Target, a DUF5655 domain-containing protein from Alphaproteobacteria: MWHSCGVYTIDDLVRKCGANVREAFAALSEAVMAAAADAVVVPQKTRAVFQIRTRFISVYPRKDHLLVGFILPERASNPRFVKIEGPITNVFIHYVRIAKASDVDRDAKAWIKASLPYGRQARLRPNG

Starting binder, a 74-residue minibinder: MEELIKELDELLKKADRNEEYYEKNEAIINKIVSGIESEKEREELMRKFDKKSEEAEDPFVESVYDITMMFIAQ

Predicted structure:
């Protein structure tokens, strides 16, 4: 039996992931908390989200990796971006596969920092 | 407001997600945000879209609802 009242857990989300993927999630979480001490991780049914006031990073556990969405204000170029979604101005979600702890590298930490303002409800329009 | 939310919901059911699709998302989200008249309404909409995001099982749909919450929270 899972948690009563619909409460989800990180352990349930990553239970079927390989050990490297679980270590990657721990490394990602550590890097996020190092960048923003007020960030929390919230487990949901099929994903975990990092949030401050609002969500700024989404983590989808897959069989052999985490699919992680980072938000940048523009479309960026990097061979690690498997997909970019931009439903509105200045919000471009860049998806990266993170399969092991060492994948949380200098670039990933920069993407974490770039995503933070979206969790703090920074202005999302140039003149707004 | 309910009509705008339904319009967004219906748009997100479409499978073809091209450039025009993204422009429609932005237009609807902008209208929803511009239509907020009070902090009470803002909080109610935040909770509504939080629930919609949690209940969606498509990462793209979840992302659009998450982004809508970001814009509502400004």
């Amino acid at each position: 039996m899972w948690h009563s009242c619909g409460v989800y857990t990180i352990d349930d989300l990553v239970r079927k992931c390989g050990a490297n993927v679980r270590e990657a999630f721990a490394a990602l979480s550590e890097a996020v908390m190092a960048a923003a001490a007020d960030a929390v991780v919230v487990p949901q049914k099929t994903r975990a989200v990092f949030q401050i006031r609002t969500r700024f990073i989404s983590v989808y556990p897959r069989k052999d990796h985490l699919l992680v969405g980072f938000i940048l204000p523009e479309r960026a170029s990097n061979p690690r971006f498997v997909k970019i979604e931009g439903p509105i101005t200045n919000v471009f979600i860049h998806y990266v596969r993170i399969a092991k702890a060492s994948d949380v590298d200098r670039d990933a930490k920069a993407w974490i920092k770039a995503s933070l303002p979206y969790g703090r409800q920074a202005r999302l329009r140039p003149n707004g | 407001m309910e009509e705008l939310i339904k319009e967004l919901d219906e748009l997100l059911k479409k499978a073809d997600r091209n450039e025009e699709y993204y422009e429609k998302n932005e237009a609807i989200i902008n209208k929803i945000v511009s239509g907020i008249e009070s902090e009470k309404e803002r909080e109610e909409l935040m909770r509504k879209f939080d629930k919609k995001s949690e209940e969606a099982e498509d990462p793209f749909v979840e992302s659009v609802y998450d982004i809508t919450m970001m814009f509502i929270a400004q």

The site combined a nonpolar loop patch (target P87, I88, V91 and L124) with a basic region (target K45, R47 and R55). Binder helix 2 lay against the loop around P87, while helix 3 and the following loop faced the basic residues. Helix 4 spanned both regions and also reached target Y60, I71 and Y118. All structures and effects described here were computed, with each design judged at its predicted interface, and none was measured. Mutations always refer to the binder, and the baseline is the best design up to that point.

N30D/D50A/F71T made the modelled interaction much weaker. N30 had hydrogen-bonded to target R125, D50 had formed a salt bridge with target R55, and F71 had rested on target I88, V91 and L124. No reliable pose emerged, so the damage could not be traced to any one site.

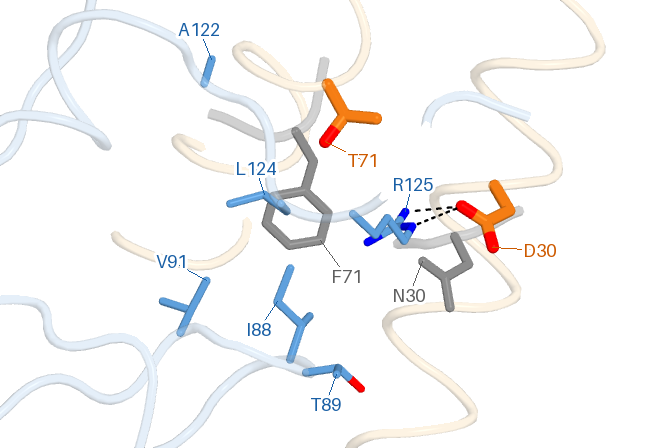
F71T and N30D near target I88, V91, L124 and R125, with old side chains in gray, new ones in orange and target residues in blue. Here and below, any dashes link polar atoms that lie close in one sampled model; the text goes by what most predictions agree on, which may be fewer bonds.

With D50R/F71Y, the modelled interaction got weaker. The salt bridge to target R55 gave way to an arginine close to that same positive charge, a likely source of repulsion. The tyrosine kept the ring's contacts with target I88 and L124 but lost V91.

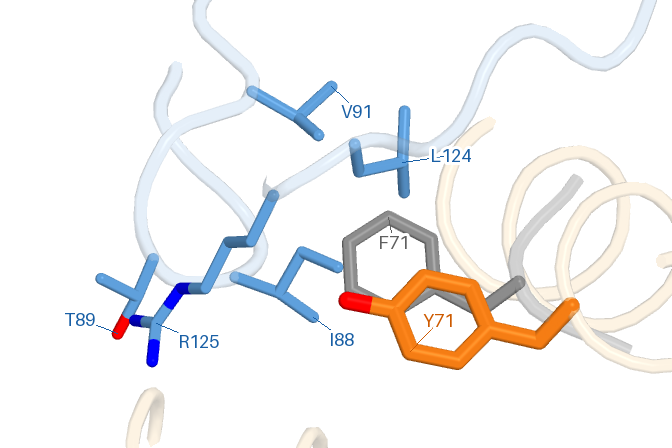
F71Y beside target I88, V91 and L124.

D50H/E62I/I67G also weakened the modelled interaction, and its pose was uncertain. It removed the acids that had paired with target R55 and R47, along with the E62 hydrogen bond to target Y60. Glycine also left nothing to fill the place of I67 against target P87, I88 and V91, and it tends to destabilize helices.

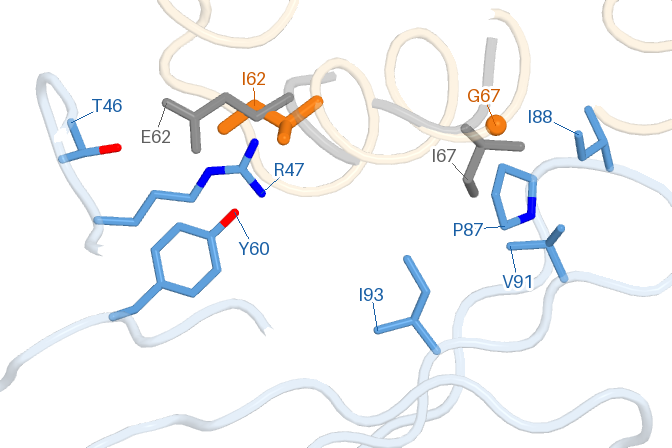
E62I and I67G with target R47, Y60, P87, I88 and V91.

F71V/Q74E left the modelled interaction about the same, and the starting design remained the baseline. Valine only grazed target I88 and L124, E74 lay against L124 as glutamine had, and binder A73 lost touch with target Q121. The full ring at 71 was apparently dispensable in this combination.

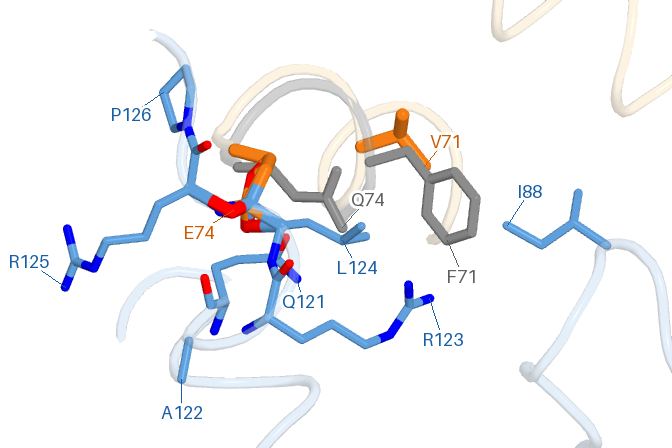
Q74E and F71V near target I88, Q121 and L124.

After P59E/E62Q/D66K, the modelled interaction was far weaker, with no dependable pose. E62 had paired with target R47, and D66 with both R47 and R55. Neutralizing one acid and reversing the other plausibly spoiled the charge match, although the mutation of P59, which had sat on target Y60, may have contributed.

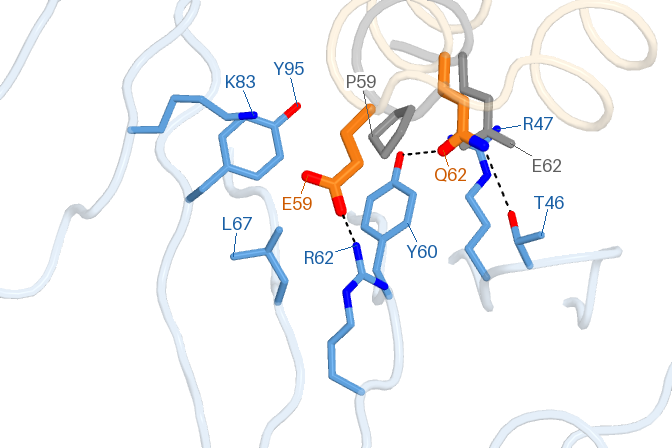
E62Q and P59E near target R47, Y60, L67 and Y95.

D50W/D66W gave a weaker modelled interaction, even though both tryptophans found partners. W50 lay on target W2 and H3, while W66 covered target R55 and I71 and hydrogen-bonded to the R55 backbone. Binder R17 also came near target E85 and K83, a mixed charge environment. The new contacts seemingly did not make up for the salt bridges both aspartates had provided.

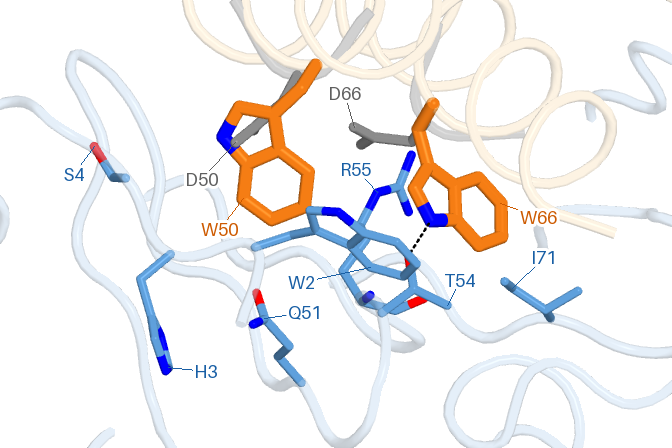
D66W and D50W with target W2, H3, R55 and I71.

N25D/E62D made little difference to the modelled interaction and was not kept. Position 25 only brushed target P87 either way. The shorter acid at 62 held on to target Y60 but lost R47, while binder Y22 and M69 picked up target G86 and R55. Losing that salt bridge was therefore tolerable here, perhaps because D66 still paired with R47.

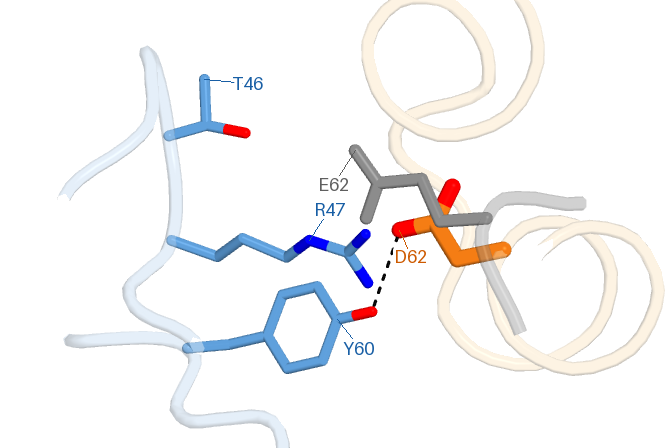
E62D beside target R47 and Y60.

The mutations D66E/M70L/A73G weakened the modelled interaction and shifted the pose. E66 paired with target R55 but no longer R47, L70 met target T54 instead of I71 and Y118, and G73 gave up target Q121. Despite some new contacts elsewhere, binder D50 lost its salt bridge and E26 its hold on target I88 and T89. Keeping a negative charge at 66 was not enough to preserve the arrangement.

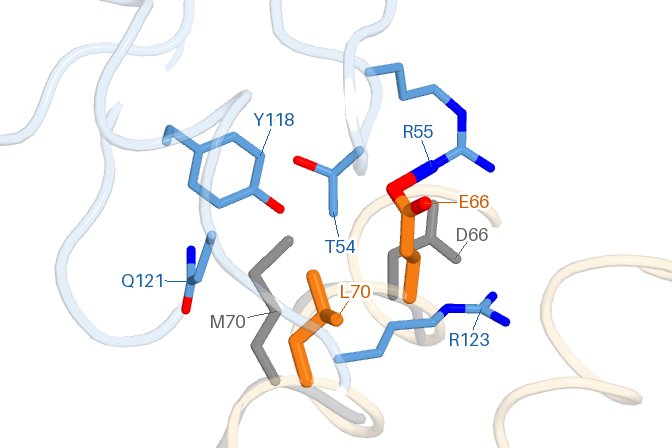
M70L and D66E near target T54, R55 and Y118, with the old binder laid onto the new pose.

N25L/F60Y made the modelled interaction stronger and became the baseline. Leucine settled against target P87, which asparagine had hardly reached, a sensible match of two nonpolar side chains. Binder Y60 lay on target E85 just as phenylalanine had, and binder Q74 gained target Q121. The leucine offered the more visible explanation, but neither mutation was tried alone.

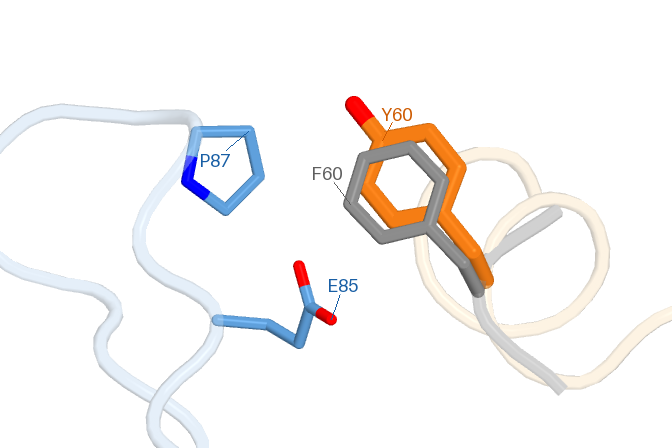
F60Y beside target E85 and P87.

With Y22E/E26K/P59G, the modelled interaction fell below the new baseline. E22 no longer reached target P87, and G59 had no lasting contact where proline had met target Y60. K26 merely skimmed target P87 and I88 and lacked the glutamate's hydrogen bond to T89. All three positions thus gave something up.

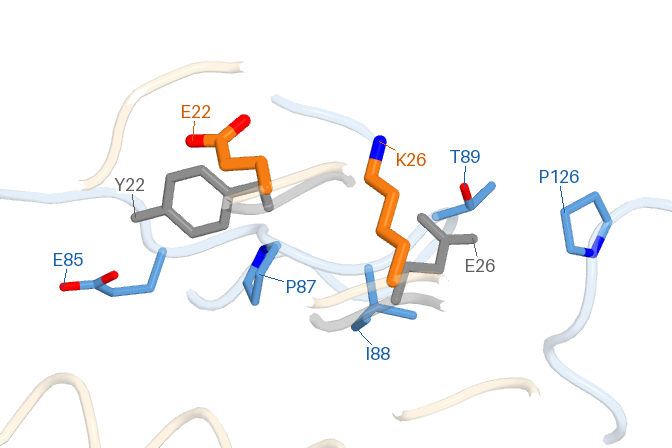
E26K and Y22E near target P87, I88 and T89.

I29E/Y60H left the modelled interaction essentially unchanged, so the baseline stood. E29 traded nonpolar contact with target I88 for hydrogen bonds to the side chain and backbone of T89. H60 hydrogen-bonded to target E85, and binder S63 to target Y95. However, binder L25 left target P87 and E26 lost its own bond to T89, so gains and losses may have cancelled.

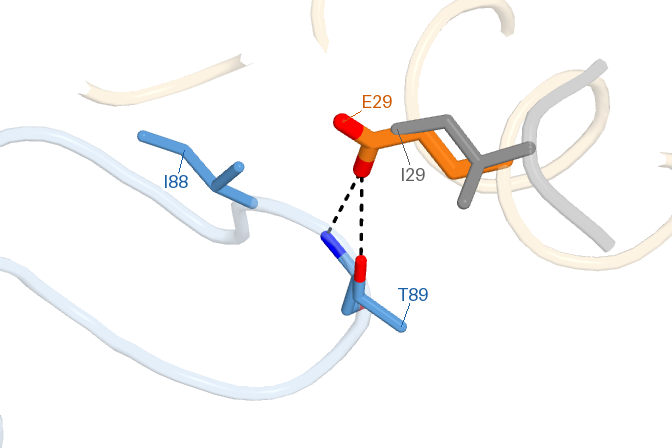
I29E beside target I88 and T89.

I29Y/F71I weakened the modelled interaction. Y29 spread across target I88 and T89, but the isoleucine at 71 touched only target T89 and L124, where phenylalanine had covered I88, V91, L124 and P126. Binder L25 again lost P87, and E26 its bond to T89, this time with no replacement hydrogen bond from position 29.

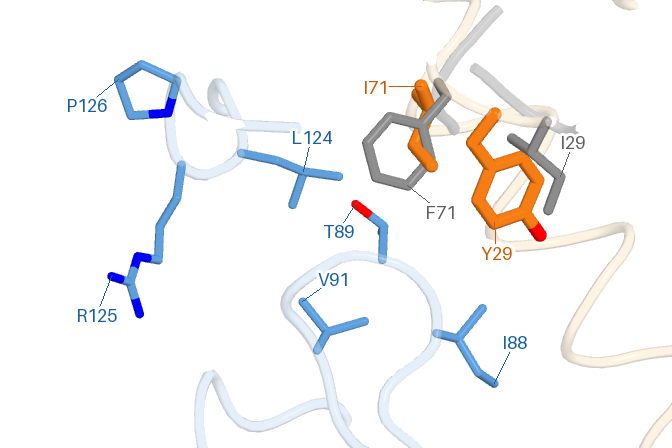
F71I and I29Y with target I88, T89, V91, L124 and P126.

For I67T/M70E, the modelled interaction was much weaker and no pose could be trusted. I67 had sat among target P87, I88 and V91, and M70 against target I71. A smaller polar residue and a charged one were probably poor matches for those greasy surfaces, where burying them would mean shedding water for little return.

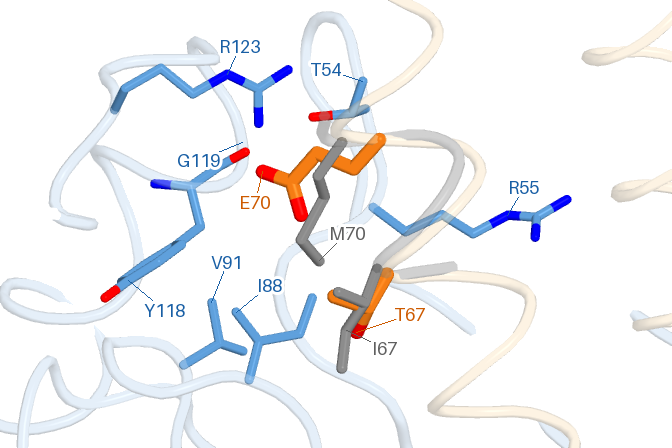
M70E and I67T near target R55, I88, V91 and Y118.

Y22W/E26Y/F71D greatly weakened the modelled interaction, again without a reliable pose. Larger rings replaced the residues that had met target P87, I88 and T89, and aspartate put a charge where F71 had covered the nonpolar patch. That charge was a plausible culprit, though crowding along helix 2 could not be excluded.

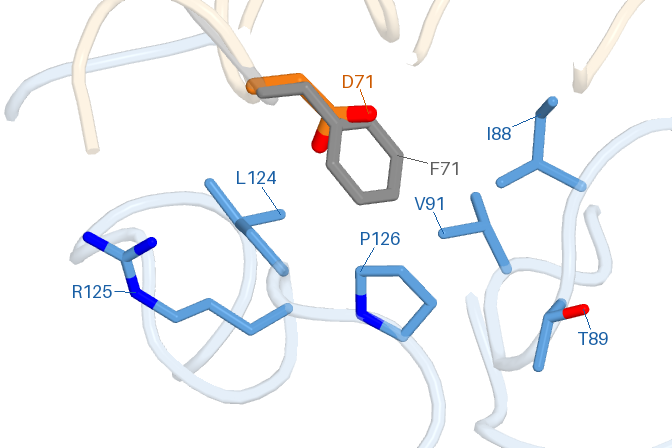
F71D near target I88, V91, L124 and P126, with the variant laid onto the earlier design's pose.

D50G/F71M had no real effect on the modelled interaction and was not carried forward. Glycine lost the salt bridge to target R55, and methionine made no persistent contact. Binder I29 also left target I88, while E26 gained a bond to the target T89 backbone and E54 met target Q44. The contacts did not readily explain the tie, but it suggested that neither D50 nor F71 was essential.

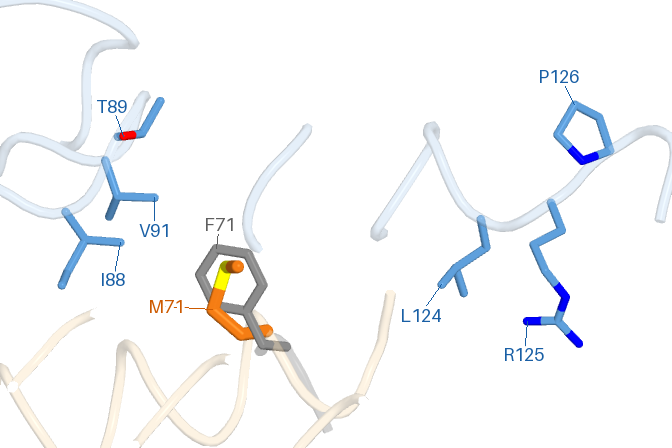
F71M near target I88, V91 and L124.

Y22K/E26D/P59M strengthened the modelled interaction and took over as the baseline. K22 exchanged contact with target P87 for a hydrogen bond to the G86 backbone. D26 stayed on target I88 and bonded to both the side chain and backbone of T89. The long, flexible M59 reached beyond target Y60 to L67 and Y95. These gains apparently outweighed looser contact at binder L25, I29 and Q74, though the credit could not be divided.

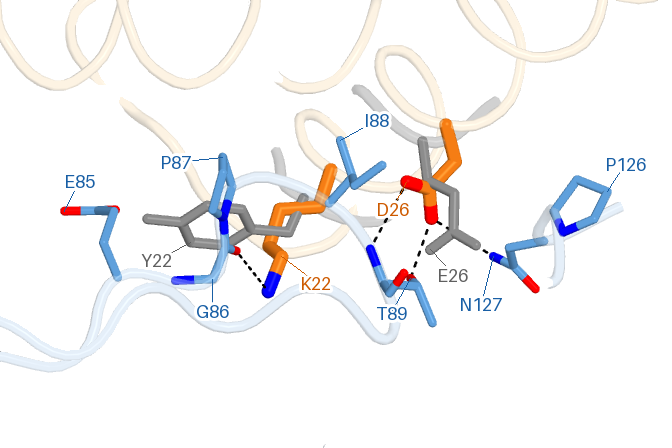
E26D and Y22K with target G86, P87, I88 and T89.

N30A/D50Q/M70I produced a weaker modelled interaction. Position 30 had no stable contact before or after. Q50 only grazed target R55 in place of the salt bridge, and I70 kept target Y118 but lost the methionine's reach to target I71 and L124.

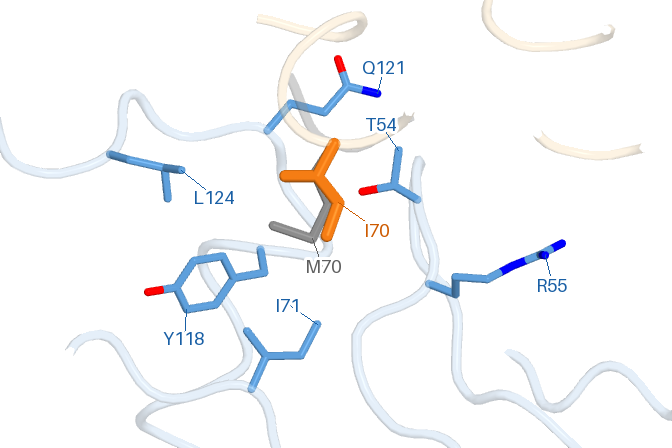
M70I near target I71, Y118 and L124.

With E54Q/E57F, the modelled interaction got far weaker and the pose became unreliable. E54 had lain against target Y8 and Q44, and E57 had formed a salt bridge with target K45. Removing both negative charges beside a basic region was a likely cause, although phenylalanine might also have disturbed the binder's loop.

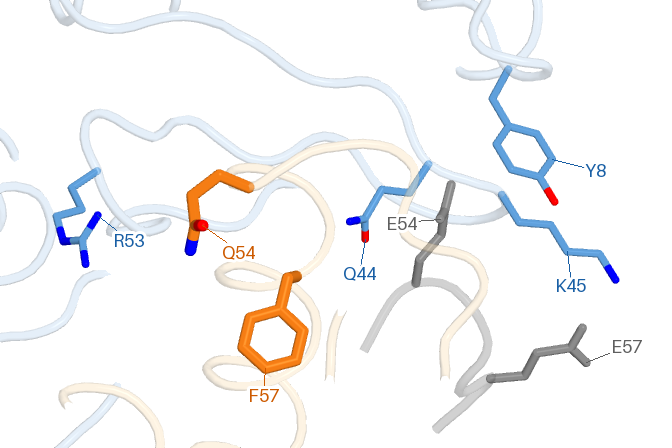
E54Q and E57F near target Y8, Q44 and K45, with the variant laid onto the earlier design's pose.

I29M/M70I made the modelled interaction stronger and was kept. Methionine restored contact with target I88, which I29 had by then nearly lost. I70 again touched only target Y118, while binder E62 stopped packing on target Y60 and A73 lost a backbone hydrogen bond to target R53. Since M70I appeared in both designs, the earlier setback with N30A/D50Q/M70I more likely came from its partners, with D50Q the clearer suspect.

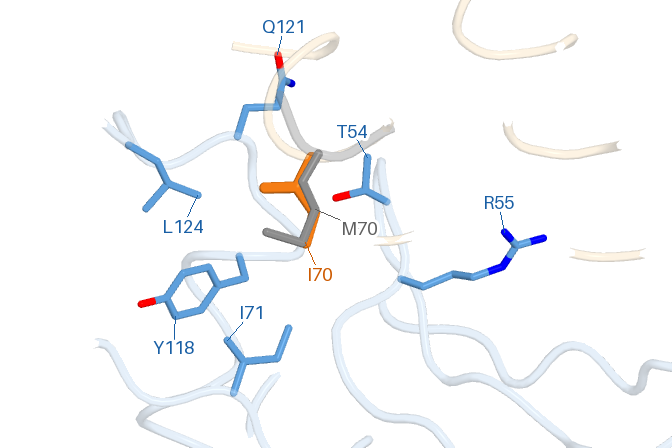
M70I with target R55, I71, Y118 and L124.

That design was the best overall, with a confident predicted interface and a modelled interaction far stronger than at the start. It carried Y22K/N25L/E26D/I29M/P59M/F60Y/M70I.

Final binder: MEELIKELDELLKKADRNEEYKEKLDAIMNKIVSGIESEKEREELMRKFDKKSEEAEDMYVESVYDITMIFIAQ

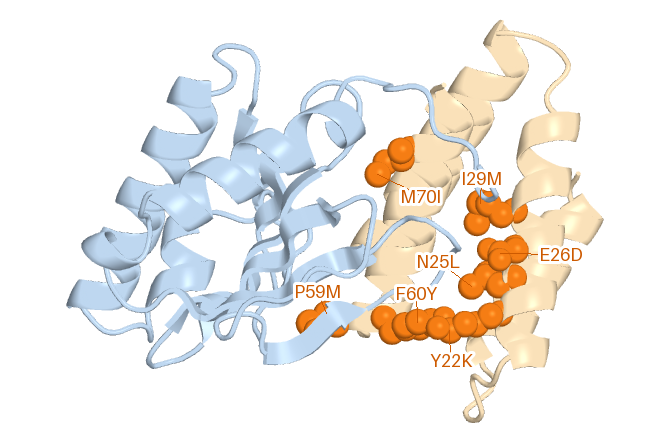
The whole final complex, with the target in pale blue, the binder in pale orange and side chains that differ from the start as orange spheres.

Every design changed several positions, so the lessons are inferences. Around target P87, I88 and V91, the predictions favored nonpolar side chains: leucine at binder 25, methionine at 29 and isoleucine at 67. Both designs that replaced I67 with a smaller residue lost a dependable pose. Phenylalanine at 71 covered this patch well, though designs with valine or methionine there held level. Methionine at 59 suited target Y60, L67 and Y95, and methionine or isoleucine at 70 suited target Y118.

Target T89 favored a hydrogen-bond acceptor, supplied by binder D26. The case for lysine at 22 was less clear, since it ended up near the like charge of target R75.

Facing target K45, R47 and R55, the predictions favored keeping the acids at binder 50, 57, 62 and 66, along with E54 beside target Q44. Every design that changed D66 had a weaker modelled interaction, whereas the salt bridges from 50 and 62 could each be lost in some combinations. The predictions argued against positive charges facing those arginines, removing several acids at once, and placing small polar or charged residues at 67, 70 or 71.